Single substitutions in a minibinder modelled against a Nitrospira adenosylcobinamide amidohydrolase

Target, adenosylcobinamide amidohydrolase from Nitrospira sp. KM1 (possibly one domain): MTAVALKQLVTASERVGRFSVMCFCTVGVTNAVRAGESASHTGSPKQRDQTGTINVILVTNACLSRSAMVGAVQVATESKTATLLECRVPSSSGKHMATGTGTDAVVIASSGHGPKVSYSGTHTIIGSIIGRLVANCVYEGLQRSSRWQHNLRPSKAR

Starting binder, 63 residues: MLRRMQEIALEIFDVIQDGLYSDDVEEERRKAKKLMRQLLGLIGGPWSVEIVQPKRVLEFPVN

This is the structural model for those sequences.
Amino acid sequence: MTAVALKQLVTASERVGRFSVMCFCTVGVTNAVRAGESASHTGSPKQRDQTGTINVILVTNACLSRSAMVGAVQVATESKTATLLECRVPSSSGKHMATGTGTDAVVIASSGHGPKVSYSGTHTIIGSIIGRLVANCVYEGLQRSSRWQHNLRPSKAR
Amino acid sequence: MLRRMQEIALEIFDVIQDGLYSDDVEEERRKAKKLMRQLLGLIGGPWSVEIVQPKRVLEFPVN
């Protein structure tokens, strides 16, 4: 790991009531894509490029059921996509506003002993925490990305 | 302590991204799970269970 990678890593946490979430995020959008645009790759990924992907780890004290884990990934993805659209990140094709990259990852870690959660949609306490954290971390990660900074407009405090 | 958490998070990202170039999904899962355990240990508190869900679908044996 390099000092540049550490400077690009965004860390944040939030607690609401008995629920807490911590987020670790790096943002690279040089290979950004719009979900659904035409593709030319056959599924053999190219050499990795740290500036070309969005990685998110979410750690929560909530005891998420399997379906709540899937819901959490869905909420994180929605939040990432909304933030990219708000920041007007272009897809690499130039034809669309991007929704992510082809190699994005979301990792969810849940507790075995915390408050039980069977639903994690955007309307739930845990889902709303996830949505805020991911939006804020992706926004901050975009600002730390040297390539995107030429296209990023100043924004209000989060 | 925060720097150590961040270093481990970056290692987890490296494992997940390197897994895109490997057919050995169990090695990816083992490496990511080990690193997540280390991260959760540094965060502290009552985190006693590790669950890692990478972007790709990974199958688990059924008991």

The site centred on a largely hydrophobic β-sheet surface of the target, including F24, I57 and V59. The binder's first helix lay across it, reaching from the target's N-terminal segment to the loop around T103, while the second helix and W47 covered the area near V59. All structures were computed, and all binding changes came from a model's rating of each interface, not from measurement.

The P46D mutant was predicted to bind about as well as the parent sequence. The loop proline had only grazed target S111 and H113. Aspartate made a backbone hydrogen bond to S111 and rested against H113, and binder W47 reached target S110, all without net benefit.

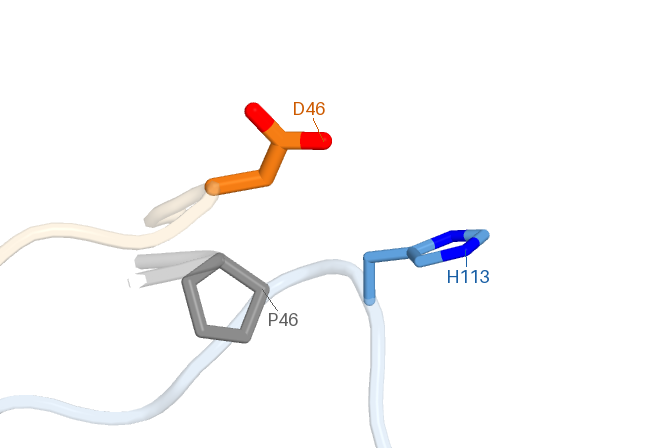
P46D beside target H113, with the old side chain in gray, the new one in orange and target residues in blue. Each close-up shows one of several predicted models, with close polar atoms joined by dashes; the description keeps to bonds found in a majority of the models.

E7L left predicted binding essentially unchanged. In the first helix, glutamate had touched target M1 and L6, whereas leucine, though more hydrophobic, retained only L6.

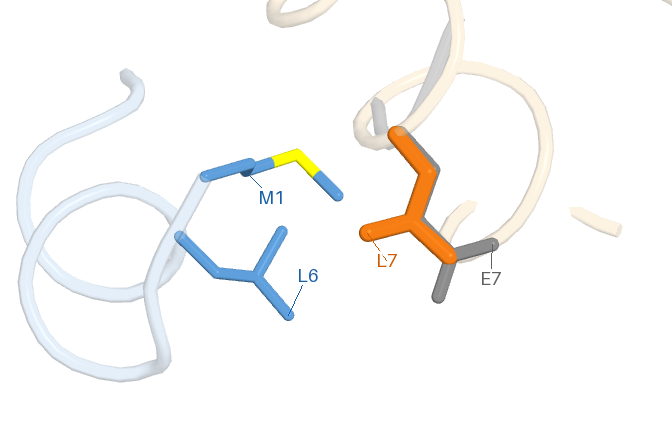
E7L with target M1 and L6.

The calculation was indifferent to P54K. This loop proline brushed target V106, and the lysine found no lasting partner.

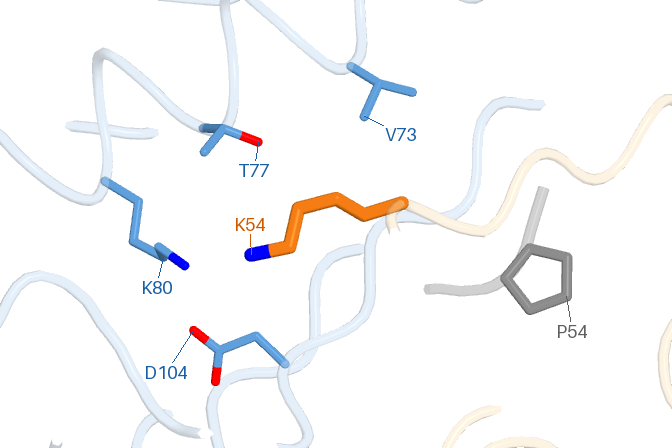
P54K with target V73, T77, K80 and D104, the old binder laid onto the new pose.

F13Y was predicted to bind worse. From the first helix, phenylalanine lay against target F24, C25, T26, N55, V56 and I57. Tyrosine hydrogen-bonded to the backbone of F24 and C25 and reached L9, but lost V56. Elsewhere, binder R3 gained target L6 and binder L10 lost target M1. The site may have had too little room for the added hydroxyl without a shift of the helix.

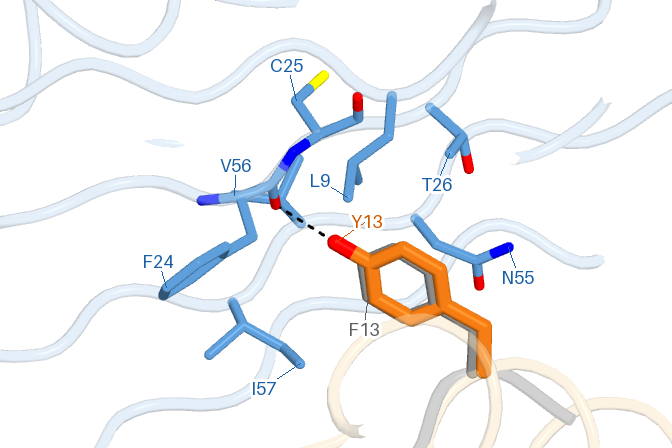
F13Y among target L9, F24, C25, T26, N55, V56 and I57.

I16F scored level with the parent sequence. The larger ring turned glancing contacts with target A105 and V107 into firm packing. However, binder D14 lost its salt bridge to target R48, and binder Q17 lost its hydrogen bonds to target N55 and T103, so gains and losses may have cancelled.

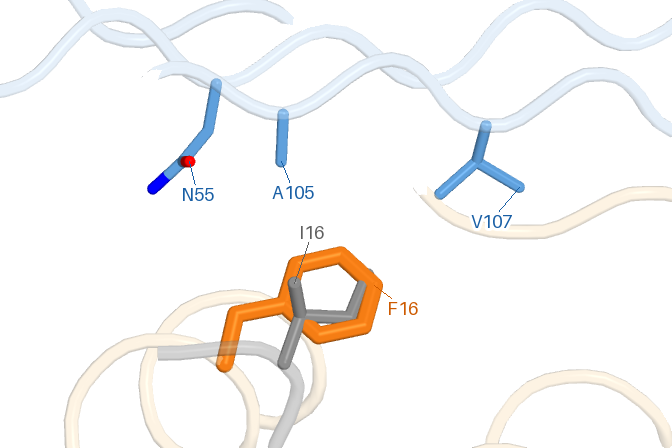
I16F near target N55, A105 and V107.

F13E was expected to be neither a stronger nor a weaker binder. Glutamate gave up much of the ring's packing but stayed against target T26 and N55, hydrogen-bonding to T26. These polar neighbours perhaps allowed a smaller, charged side chain to compensate.

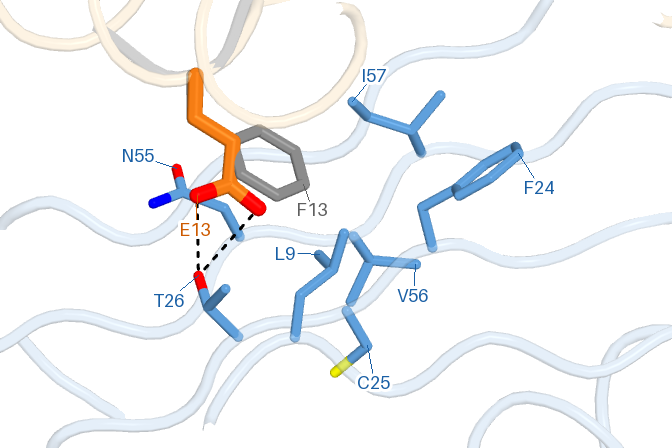
F13E among target L9, F24, C25, T26, N55, V56 and I57.

E11D made no appreciable difference to the score. Neither acid at this first-helix position held a persistent contact with the target.

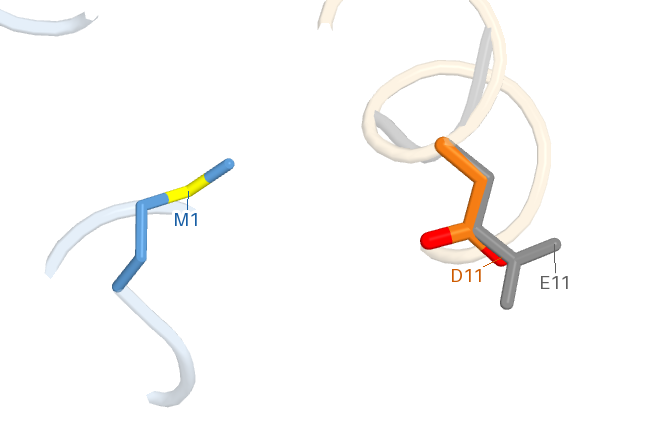
E11D near target M1.

E11Y was likewise neutral in the calculation. Tyrosine reached target M1, which glutamate had not, but touching the very end of the chain apparently added little.

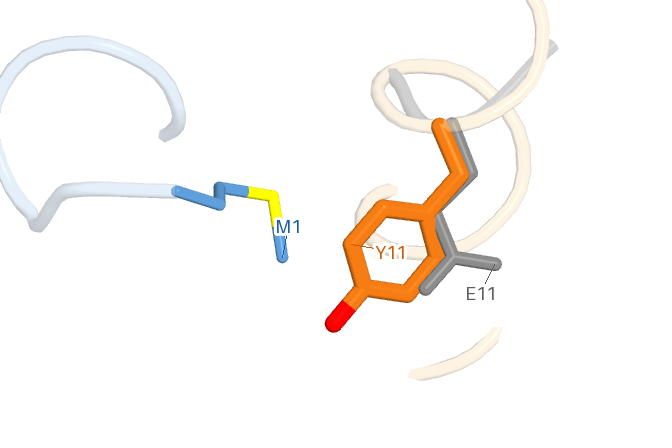
E11Y with target M1.

E28F was predicted to bind far more tightly and became the parent sequence. Neither side chain at this second-helix position had a stable target contact, and the changes lay elsewhere. Binder P46 formed a backbone hydrogen bond with target G112, and binder W47 settled against target A109 and S110. Meanwhile binder M36 lost target I57, and binder I43 lost target M22 and F24. The phenylalanine may have altered the binder's fold or seating in favor of its first strand, but the contacts did not establish a cause.

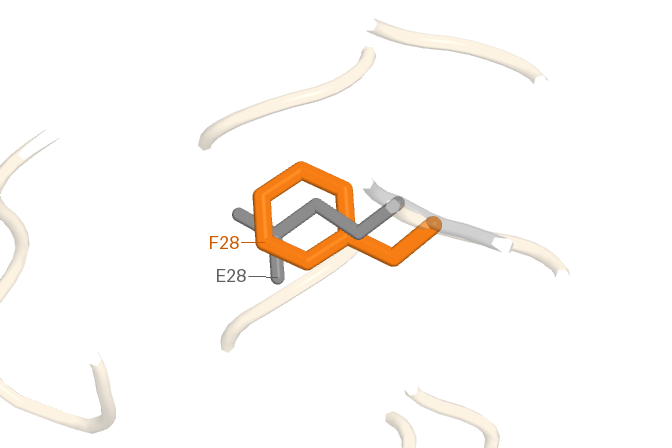
E28F, with no target residue close enough to be drawn.

On this new parent sequence, Q17F was strongly disfavored by the calculation. The first-helix glutamine had rested on target T53 and hydrogen-bonded to N55 and the backbone of T103. Phenylalanine touched T51 and T103, but its ring could make neither bond, which suggested a preference for a polar side chain. Because I16F had shed the same bonds harmlessly in the earlier background, the ring's bulk may also have mattered.

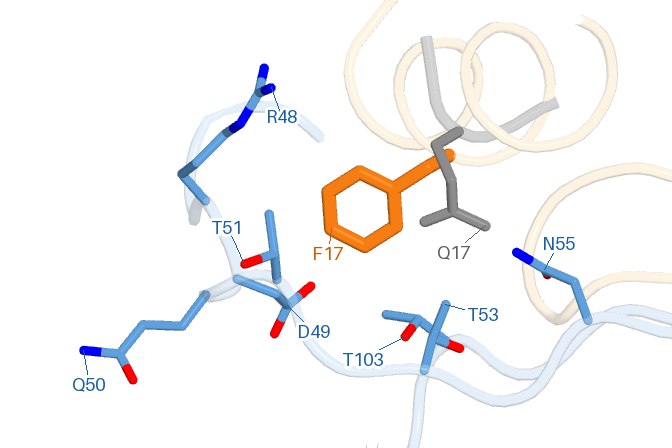
Q17F near target R48, D49, Q50, T51, T53, N55 and T103.

Q53N was expected to be a much weaker binder. Glutamine, at the end of the binder's first strand, had only skimmed target D104 and A105, while the shorter asparagine sat against A105. Binder I43 gained target V59, and binder E7 lost target M1. These small changes did not explain so large a drop.

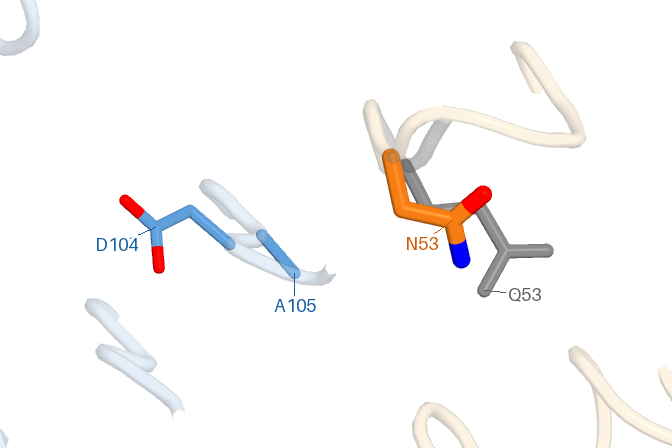
Q53N beside target D104 and A105.

E50I was predicted to bind better and was carried forward alongside E28F. Glutamate, in the first strand, had formed a salt bridge with target R66 and a backbone hydrogen bond with I108. Isoleucine kept the backbone bond and traded the salt bridge for packing against M69 and I108, and binder S48 also reached target M69. β-branched residues suit strands, and covering this nonpolar patch was probably worth more than the ion pair.

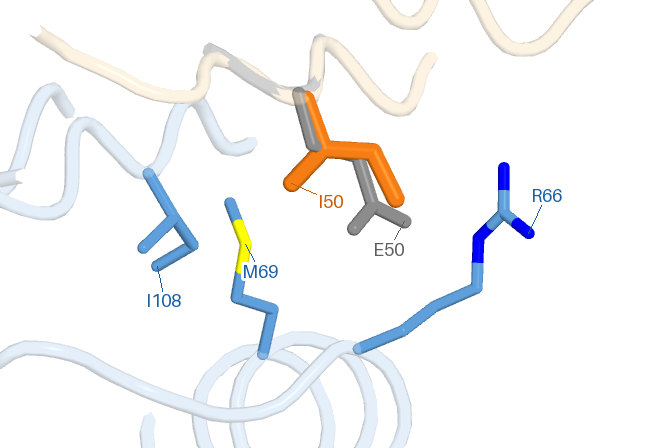
E50I with target R66, M69 and I108.

Against the parent sequence carrying both substitutions, M5D was predicted to bind about equally well. Aspartate largely gave up methionine's contact with target F24, and binder Q6 lost its hydrogen bond to target T11. The binder's own M1 moved against target T11, M22 and F24, possibly filling the gap.

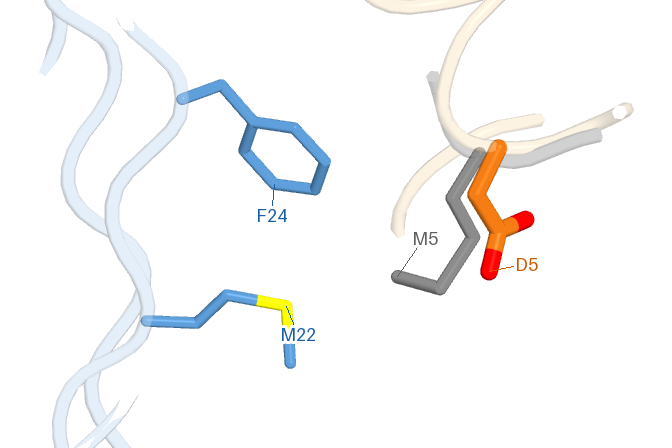
M5D near target M22 and F24.

F13M was neither superior nor inferior by the score. Methionine preserved the ring's contacts with target F24, C25, T26, N55 and I57, and exchanged V56 for L9. As with glutamate, a flexible side chain no bulkier than phenylalanine appeared to fit.

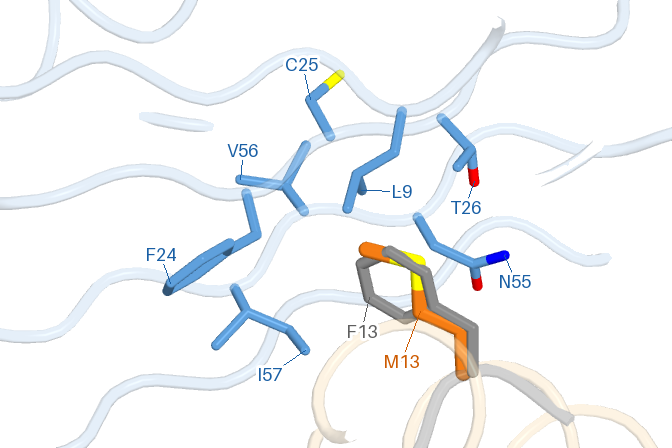
F13M among target L9, F24, C25, T26, N55, V56 and I57.

With I43F, predicted binding held steady. This second-helix residue was by then peripheral, and a faint contact with target V59 gave way to an equally faint one with M22.

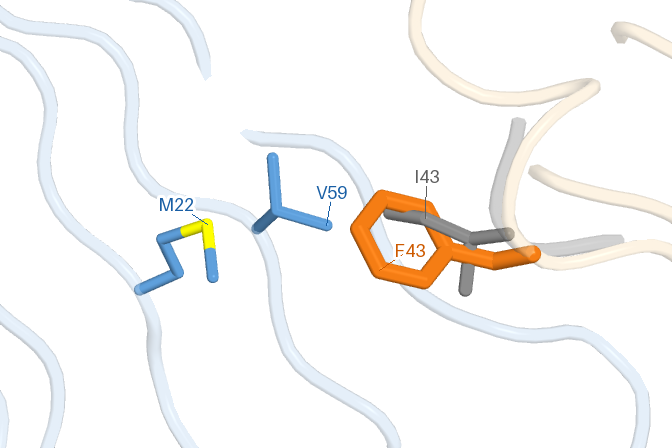
I43F near target M22 and V59.

E7F was neither favored nor disfavored by the calculation. The ring kept the contact with target M1 and added L6, which binder Q6 also reached. As with leucine, greater hydrophobicity here brought no advantage.

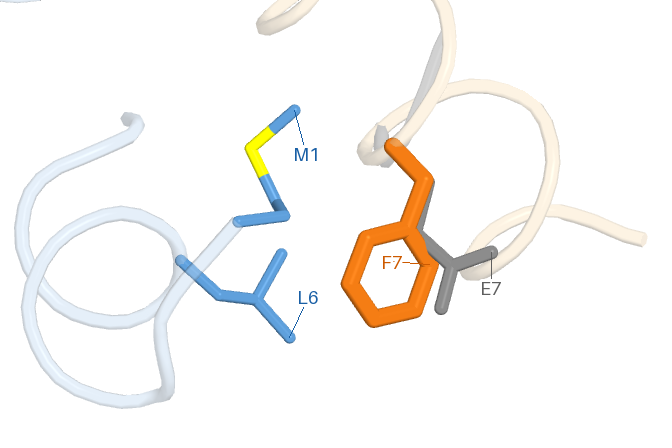
E7F with target M1 and L6.

The I12V mutant matched the parent sequence in predicted binding. Valine, one carbon smaller, still reached from the first helix to target I57.

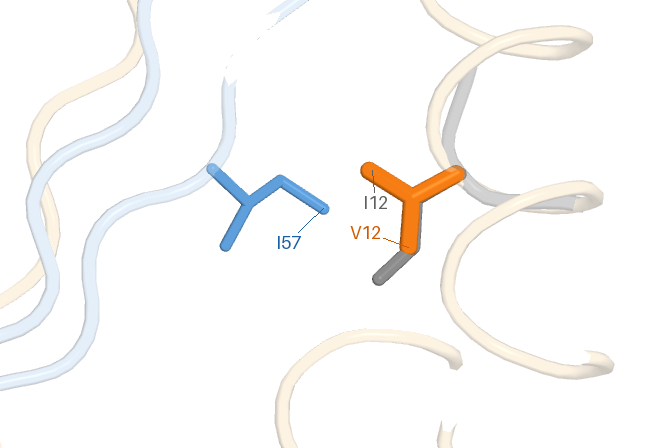
I12V against target I57.

V52T had no clear effect on the score. Threonine, similar in shape to valine, kept the first strand's contact with target V73 and its backbone hydrogen bond to V106. An added side-chain bond to the V106 backbone perhaps only offset the cost of burying a hydroxyl.

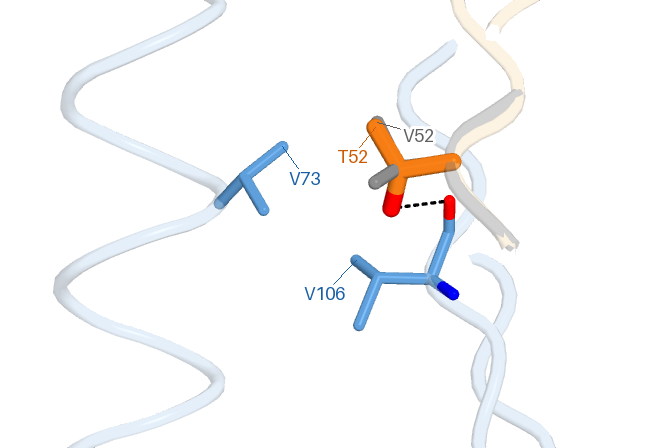
V52T with target V73 and V106.

The best design carried E28F and E50I and was predicted to bind far better than the starting binder.

Final binder: MLRRMQEIALEIFDVIQDGLYSDDVEEFRRKAKKLMRQLLGLIGGPWSVIIVQPKRVLEFPVN

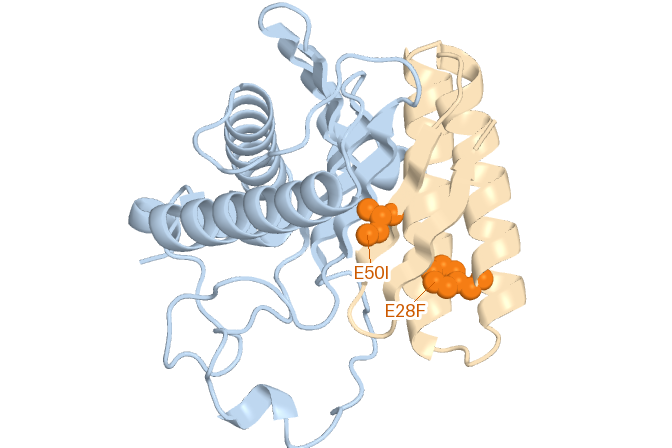
The final complex, with the target in pale blue, the binder in pale orange and side chains that differ from the start as orange spheres.

Overall, the predictions favored a binder that combined helical packing on the target's sheet with strand pairing along its edge. In the confidently modelled final complex, the backbones of binder P46, S48, I50 and V52 hydrogen-bonded to target G112, S110, I108 and V106, respectively. Along this strand, bulky W47 covered target V59 and A109 to S111, although no alternative was tested. Position 50 did better with a branched hydrophobic side chain against target M69 and I108 than with an acid paired to R66, and position 52 accepted either valine or threonine against target V73.

In the first helix, binder position 13 was accommodated near target F24, T26 and I57 as phenylalanine, methionine or glutamate, and hydrogen-bonding glutamine suited position 17 beside target N55. Phenylalanine at position 28 gave the largest predicted gain, apparently indirectly. The substitutions to avoid, by these predictions, were tyrosine at 13, phenylalanine at 17 and asparagine in place of glutamine at 53. Extra hydrophobic bulk at binder positions 7, 11, 16 and 43 offered no computed benefit.